# Fitting a minibinder to tRNA 2-thiouridine synthesizing protein A

This site asks a binder to handle two kinds of chemistry at once. A proline, several aliphatic side chains, a tryptophan and a methionine offer greasy surface, but among them lie amides and charged groups that are costly to strip of water without a new partner. The target is tRNA 2-thiouridine synthesizing protein A from Actinomycetes, possibly a single domain of it, and the binder has 94 residues.

Target sequence: MIELDCRGQKCPLPVIRLAQNIGRAEIGDVVRVLADDPAAANDIPAWCRMKKQEFVGSPAPHTFDVRRLS

Starting binder: MSKKKLKEEYEKILEKLLELLEEMEEELKEHPELEEVVIEMDGDEITIEDYFEFLRDQPEMVKTSEDPEETFERFVEAFETIYKIFKKALEENS

Co-folded model of the target and the binder:
């Protein structure tokens, strides 16, 4: 599991870093994004829908799990 | 103004912003030295091209967002930021 620590980083940086790094995961694997910018809760799921990846969920505060599907 | 009318209005604004983004991309082709310019943000470095890719995605992200107006507002803010950075870089490298 790849973990991207974006705490302290503001929009658009957590989404940009997710986009840069999703290809490092194998298909079916999870990328975990740590982000405390309030925008991330909206932006990461929207990004997943747009890029047709899976937003797995937010298992903890400021934690967003994305599964690579393609 | 109804939600449908408001959505139509910011779709028109998005189209205009994408035209301006295309113009900045054409300028970038005229100044290939700018592709190497990095933007330092919150302890990380990203390229102008990374930022342009983010901006190119925003019209579709607005469509997939659960809060489209919030997403649109952030797109405008991000566009203003890169526009200023890009124009300053052009002045310093021309």
């Amino acid at each position: 599991m790849i973990e991207l620590d974006c705490r302290g980083q503001k929009c658009p940086l957590p989404v940009i870093r997710l986009a840069q790094n999703i290809g490092r995961a194998e298909i079916g694997d999870v990328v975990r994004v740590l982000a405390d910018d309030p925008a991330a809760a909206n932006d990461i799921p929207a990004w997943c829908r747009m890029k047709k990846q899976e937003f797995v969920g937010s298992p903890a505060p400021h934690t967003f799990d994305v599964r690579r599907l393609s | 103004m109804s939600k449908k009318k408001l959505k139509e209005e910011y779709e028109k604004i998005l189209e205009k912003l994408l035209e301006l983004l295309e113009e900045m991309e054409e300028e970038l082709k005229e100044h290939p030295e700018l592709e190497e310019v990095v933007i330092e943000m919150d302890g990380d470095e990203i390229t102008i091209e990374d930022y342009f890719e983010f901006l190119r995605d925003q019209p579709e992200m607005v469509k997939t967002s659960e809060d489209p107006e919030e997403t649109f507002e952030r797109f405008v803010e991000a566009f203003e930021t890169i526009y200023k950075i890009f124009k300053k870089a052009l002045e310093e490298n021309s």

Every structure here is predicted, and every change in binding is a computational model's judgment of that structure rather than a measurement. Swaps are always in the binder. Each variant is built on, and compared with, the parent, meaning the leading design at that point.

## The strands and the neighboring helices

What M41A/D44L is predicted to do to binding is strengthen it. On the binder's first strand, M41 only grazes target P12 and L13, whereas the smaller alanine settles against L13. On the second strand, leucine gives up the salt bridge from D44 to target R17 and lies against Q9 and R17 instead. Binder E45 also gains a backbone hydrogen bond to target Q20, and E53 a salt bridge to target K51. A closer overall fit may outweigh the lost charge pair. This variant becomes the parent.

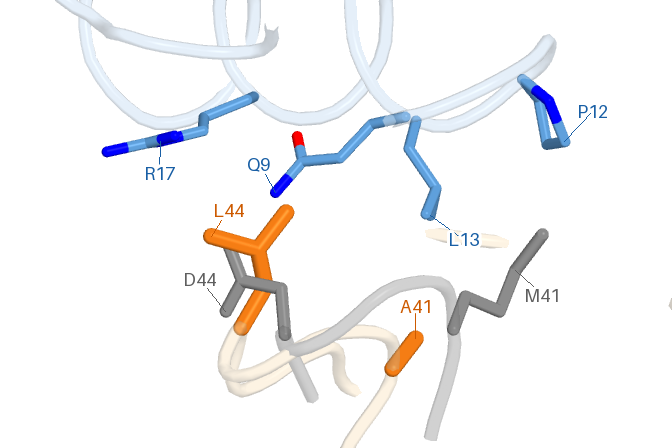
D44L and M41A beside target Q9, P12, L13 and R17, with old side chains gray, new ones orange and target residues blue. Dashes in these pictures mark polar contacts in a single prediction; the description keeps to bonds found in a majority of the models.

Y51E/R74Q likely disfavors complex formation, by a large predicted margin. Y51, on the binder's third helix, rests on target I16, which glutamate hardly reaches. On the fourth helix, glutamine keeps the contact R74 makes with target A39. Trading an aromatic ring for a charge beside isoleucine is the more visible cost, though either swap could matter.

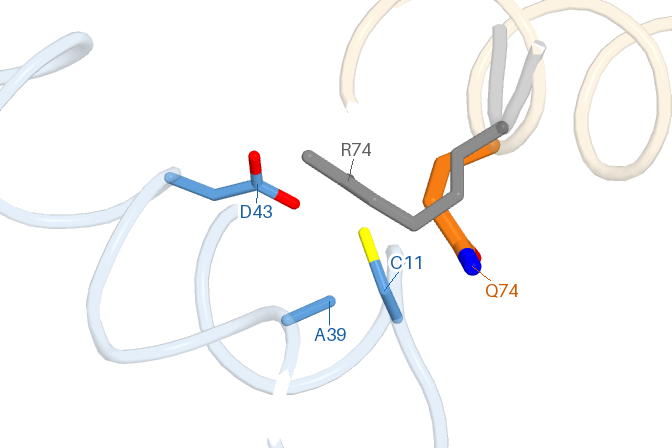
R74Q with target C11, A39 and D43.

With D42E/F54V/T71H, the modelled binder appears to hold the target far less tightly. Loop residue E42 adds hydrogen bonds to target Q9 and K10, and H71, like the threonine before it, stays marginal. On the third helix, F54 spans target P12, V15 and I16, but valine misses V15. Binder T64 also loses its hydrogen bonds to target A46 and R49. New polar contacts do not seem to make up for these losses.

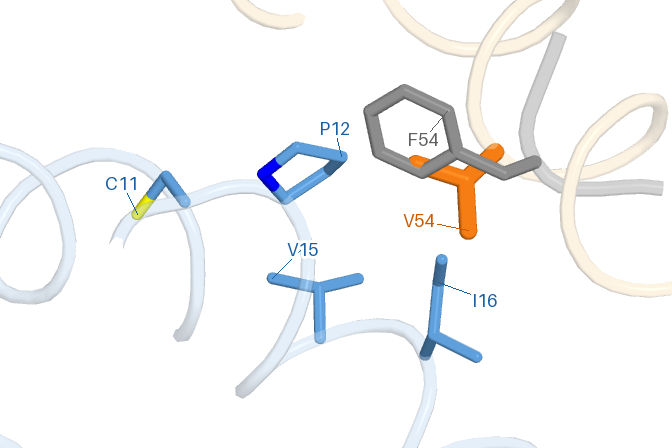
F54V with target C11, P12, V15 and I16.

What L44T/E60W does to predicted binding is weaken it sharply. T44 hydrogen bonds to target Q9 and still meets R17. On the third helix, W60 extends the old glutamate's contact with target M50 to R49. Meanwhile binder M61 loses target A46, W47 and M50, so the bulky ring may gain surface at its neighbor's expense.

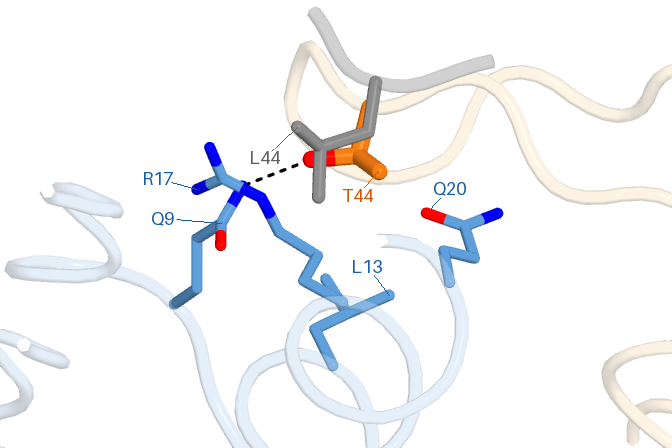
L44T with target Q9, L13, R17 and Q20.

D42S/D50F/E60I likely works strongly against complex formation, according to the model. In the parent, D42 lies against target Q9 and L13, D50 hydrogen bonds to target Q20, and E60 meets target M50. The variant cannot be placed reliably, so its contacts are unknown. It removes three acidic groups, and phenylalanine cannot replace the side-chain bond to Q20, but the cause remains open.

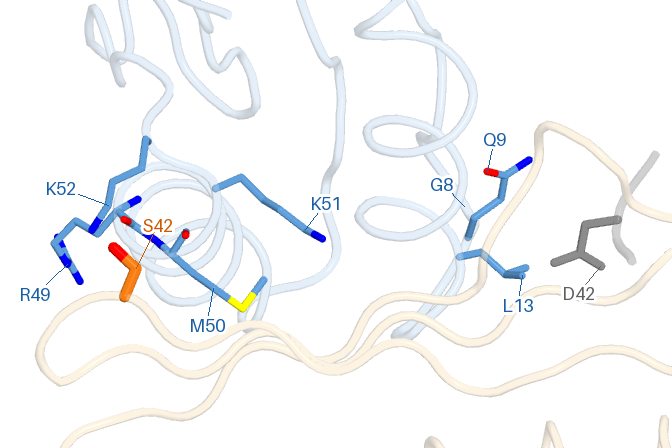
D42S, with the variant laid onto the parent's pose, shown with target G8, Q9, L13 and R49 through K52.

## The third helix and its surroundings

With V37I/Q58F/T64K, the binder appears to bind much less tightly in the prediction. Positions 37 and 58 make no lasting target contact before or after. T64, at the end of the third helix, hydrogen bonds to the backbone of target A46 and, through its own backbone, to R49, while also touching M50. Lysine keeps only a contact with R49. Losing a short hydroxyl-bearing anchor is a plausible explanation.

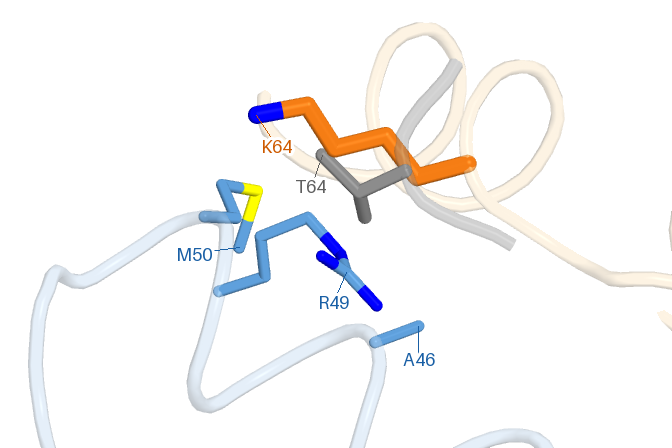
T64K with target A46, R49 and M50.

What I46S/M61Y is expected to do to binding is weaken it greatly. Binder I46, on the second strand, covers target I16, while M61 fits among target D43, A46, W47 and M50. No trustworthy pose emerges for the variant. Serine offers little nonpolar surface, and tyrosine is wider and stiffer than methionine, so either could spoil the fit.

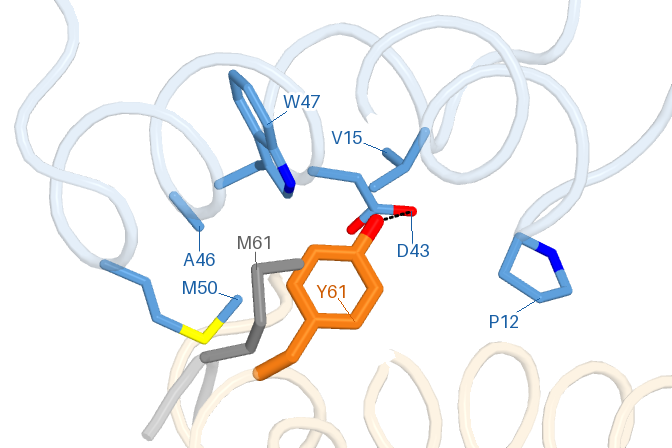
M61Y with target P12, V15, D43, A46, W47 and M50.

A41I/F54Y/M61K likely disfavors the complex, and the computed loss is large. I41 keeps alanine's contact with target L13. Y54 reaches target C11 but loses V15, and K61 forms a salt bridge with target D43 but leaves W47. Both add polarity where the parent meets nonpolar side chains, which may cost more than the salt bridge returns.

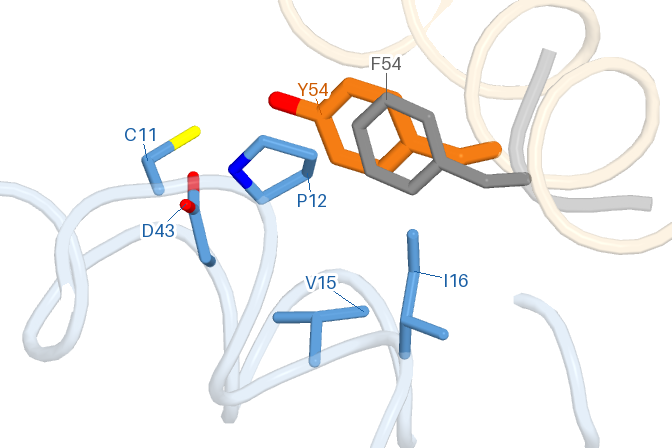
F54Y with target C11, P12, V15, I16 and D43.

With A41L/M61K/S65Y, the predicted complex appears far less tight. L41 still meets target L13, and lysine again misses W47, now without the salt bridge. In the loop after the third helix, tyrosine replaces a barely engaged serine, touching target N42 and A46 and hydrogen bonding to D43. Its neighbor T64, however, loses its hydrogen bonds to target A46 and R49. Added contacts can come with the loss of established ones.

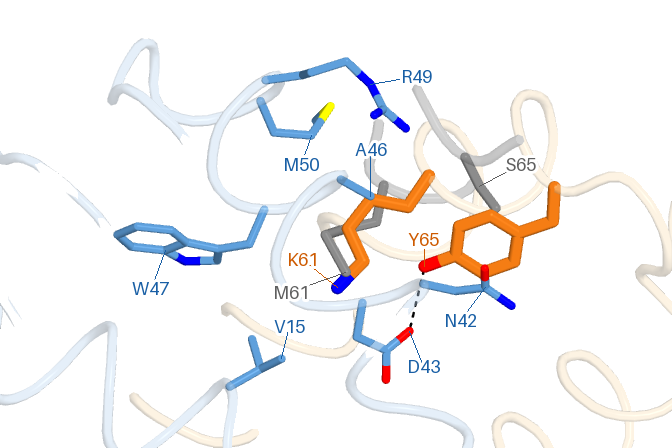
M61K and S65Y with target V15, N42, D43, A46, W47, R49 and M50.

What F54V/T64K does to modelled binding is weaken it severely. It removes both the ring over target P12, V15 and I16 and the hydroxyl near target A46, and the model finds no dependable arrangement. Each swap has already appeared in a much poorer variant, consistent with both original residues mattering.

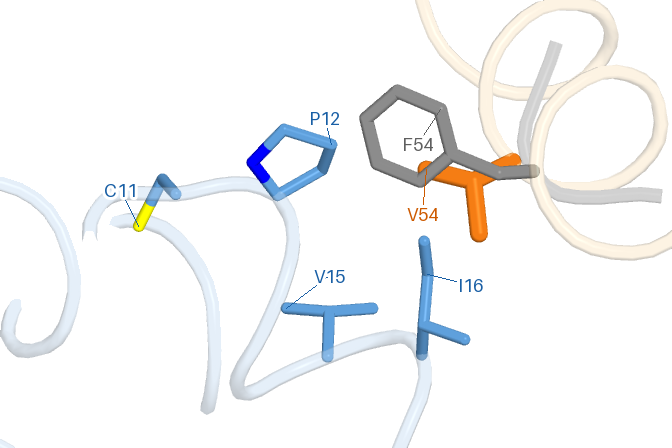
F54V with target C11, P12, V15 and I16.

D57W/E60L likely hinders complex formation, again by a wide predicted margin. Both parent residues touch target M50, and D57 also forms a salt bridge with target K51. The variant's pose is too uncertain to read. Greasy side chains might seem a natural match for methionine, but acids may better suit an edge lined by target R49 and K51.

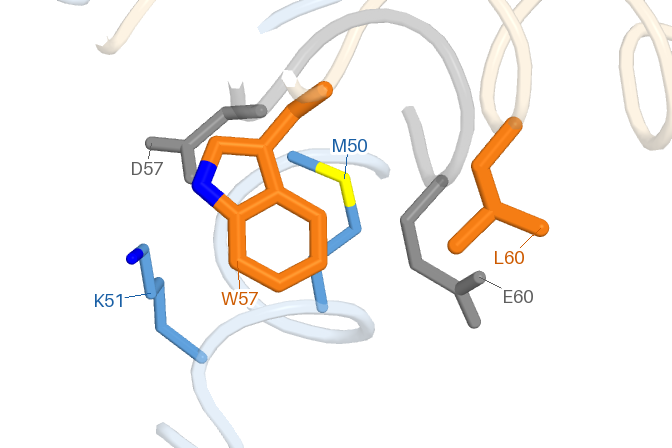
D57W and E60L with target M50 and K51.

## The surface from target Q9 to R17

With L44W/Y51E, the binder appears to bind less tightly in the model. Tryptophan keeps leucine's contact with target R17 but not Q9, and E51 again scarcely reaches target I16. The loss is milder than with Y51E/R74Q, which hints that R74Q carried a cost of its own, though L44W might instead compensate here.

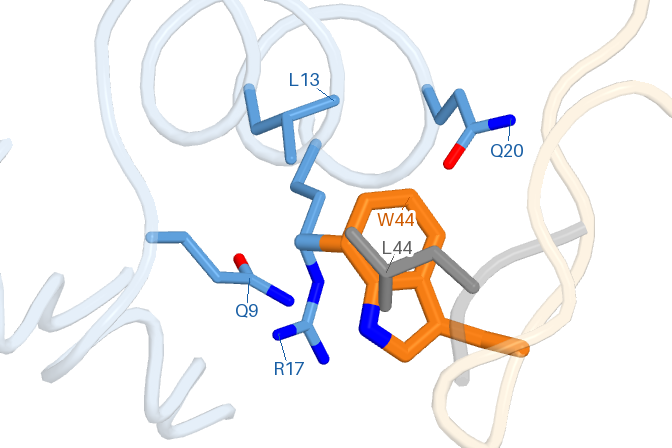
L44W with target Q9, L13, R17 and Q20.

What L44A/Y51F/E60F is predicted to do to binding is weaken it. Alanine keeps target R17 and loses Q9, while F51 preserves the contact with target I16. F60 reaches target R49 as well as M50, but binder M61 loses M50 and T64 loses its bond to target A46. As with tryptophan, a ring at position 60 may unsettle its neighbors.

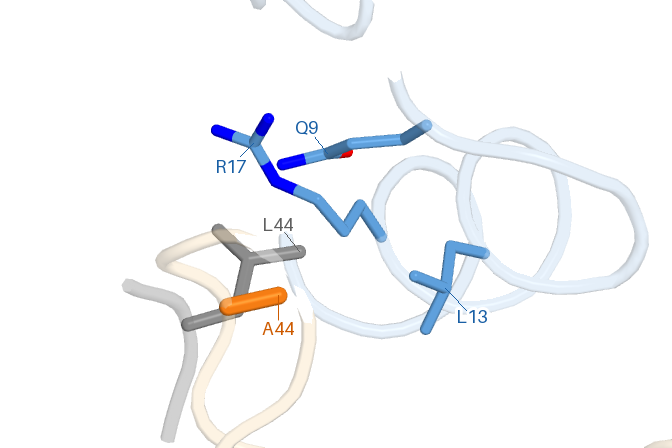
L44A with target Q9, L13 and R17.

A41V/F54I likely disfavors complex formation, with a steep predicted drop. The parent's A41 touches target L13 and its F54 spans P12, V15 and I16, but the variant has no reliable placement to compare. Isoleucine is still hydrophobic, so the flat shape of phenylalanine may matter, although the larger residue at 41 could also be responsible.

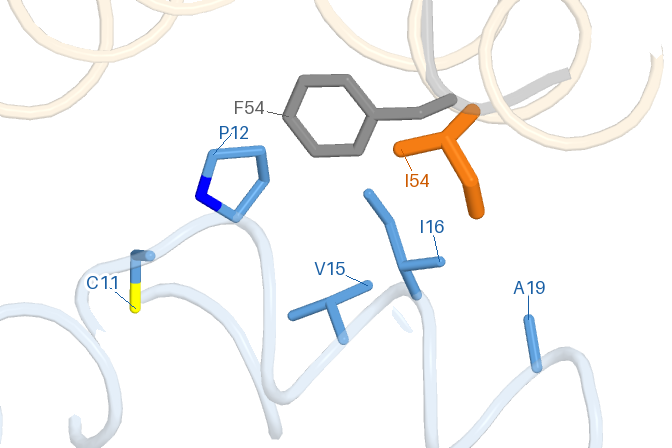
F54I with target C11, P12, V15, I16 and A19.

## The target helix around N42 and the flanking contacts

With M61F/T64N, the binder appears to bind far less tightly in the computed complex. F61 retains methionine's partners, target D43, A46, W47 and M50. N64 keeps only the backbone hydrogen bond to target R49, and farther away binder F54 loses target V15. Touching the same residues need not mean fitting equally well, and asparagine does not reproduce threonine's contacts.

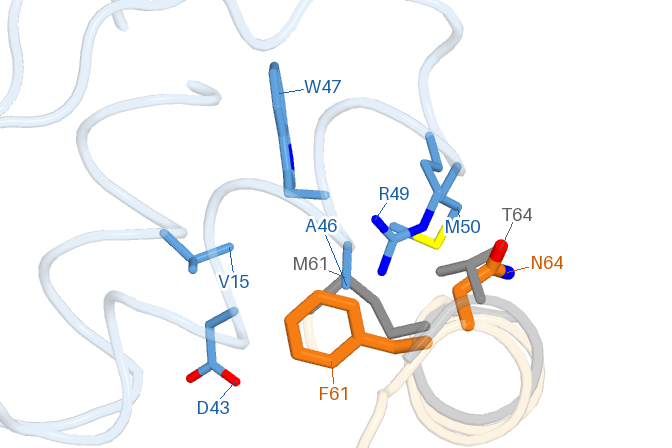
M61F and T64N with target V15, D43, A46, W47, R49 and M50.

What D42E/E66K/D67L is expected to do to binding is strengthen it. E42 keeps target Q9 and L13 and adds a backbone hydrogen bond to Q9. In the loop before the fourth helix, two loosely engaged acids give way to L67, which lies against target N42, and K66, which lies against target R49 despite their like charges. Binder S65 and T71 gain hydrogen bonds to N42. Better seating of this loop may explain the gain, especially as D42E also appeared in a much poorer variant. This becomes the new parent.

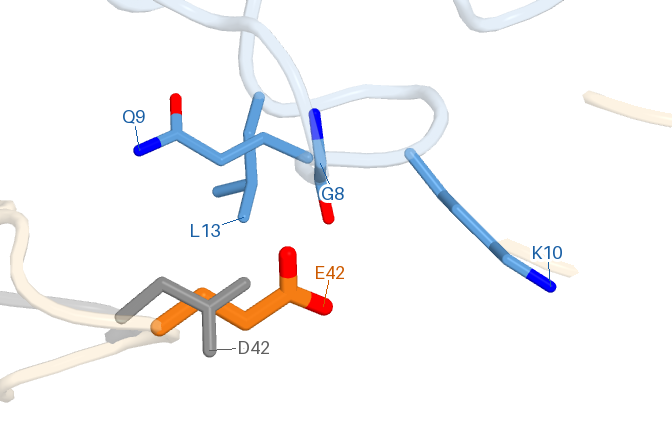
D42E with target G8, Q9, K10 and L13.

L44N/A78N likely favors complex formation, the model predicts. Leucine in this parent touches target Q9, L13 and R17. Asparagine gives up L13 but hydrogen bonds to both Q9 and R17, as suits an amide that can donate and accept. On the fourth helix, N78 keeps alanine's contact with target P12. The new bonds are the visible gain, though the swaps are not tested separately. Both are carried forward into the parent.

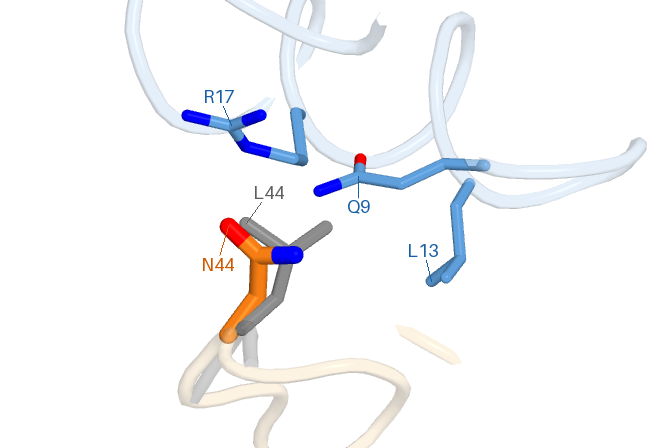
L44N with target Q9, L13 and R17.

With Q58F/K66A, the binder appears to bind less tightly in the prediction. Position 58 again stays clear of the target. A66 keeps the backbone hydrogen bond that K66 makes to target N42 but loses R49, and binder L67 comes away from N42. Lysine's long chain may support the loop enough to offset charge repulsion, though an indirect cost of Q58F is possible.

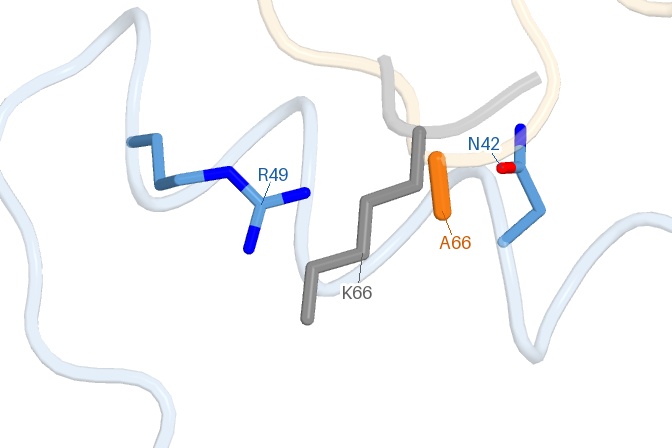
K66A with target N42 and R49.

What Q58F/T71H does to predicted binding is weaken it greatly. F58 still has no steady partner, and histidine only brushes target N42, to which T71 hydrogen bonds. Binder T64 also loses target A46 and M50. The larger ring may displace this end of the interface, but Q58F again clouds the attribution.

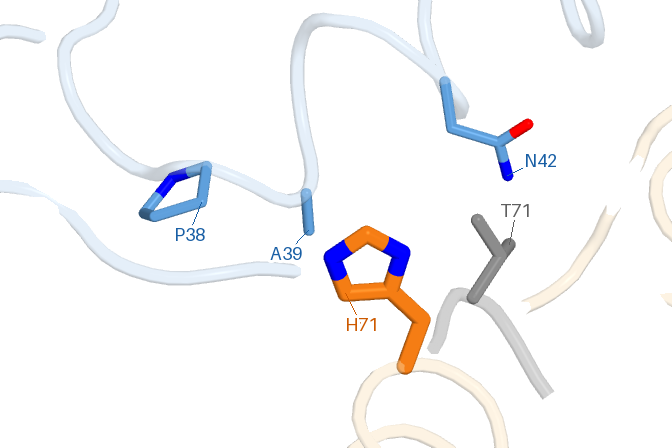
T71H, with the parent laid onto the new pose, shown with target P38, A39 and N42.

## What this target wants from a binder

The best design overall is the L44N/A78N variant, which differs from the start by M41A/D42E/D44N/E66K/D67L/A78N. Its predicted binding is far better than the starting binder's, and its interface is modelled with confidence.

Final binder: MSKKKLKEEYEKILEKLLELLEEMEEELKEHPELEEVVIEAEGNEITIEDYFEFLRDQPEMVKTSKLPEETFERFVENFETIYKIFKKALEENS

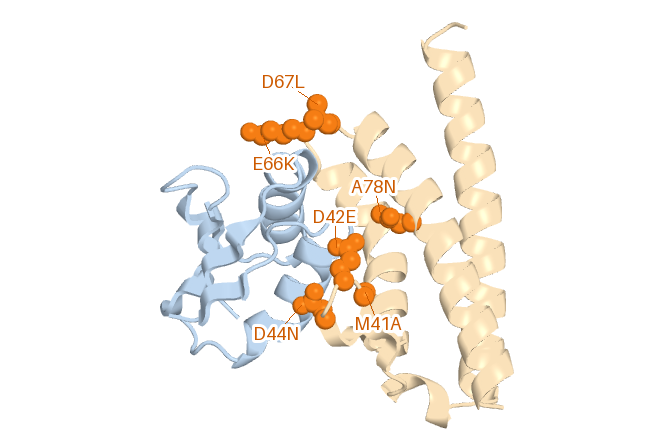
The whole final complex, with the target pale blue, the binder pale orange and side chains that differ from the start as orange spheres.

Because swaps always came in groups, the preferences at single positions are inferences. At the center, the predictions favor keeping binder F54 over target P12, V15 and I16, with I46 and an aromatic residue at 51 also covering I16. They favor a flexible methionine at 61 against target A46, W47 and M50, a threonine at 64 bonded to the backbone of target A46, and a small alanine at 41 beside target L13.

Around that center, they favor matched polar partners: binder N44 for target Q9 and R17, D50 for target Q20, E53 and D57 for target K51, and S65 and T71 for target N42. Binder K66 and L67 appear to help seat the nearby loop, and R74 pairs with target D43 in the final model.

The predictions argue against replacing F54, M61 or T64, against a charge at 51 or 61, and against enlarging A41 or putting bulky hydrophobic residues at 57 and 60. They favor additions at the rim that leave the central contacts intact.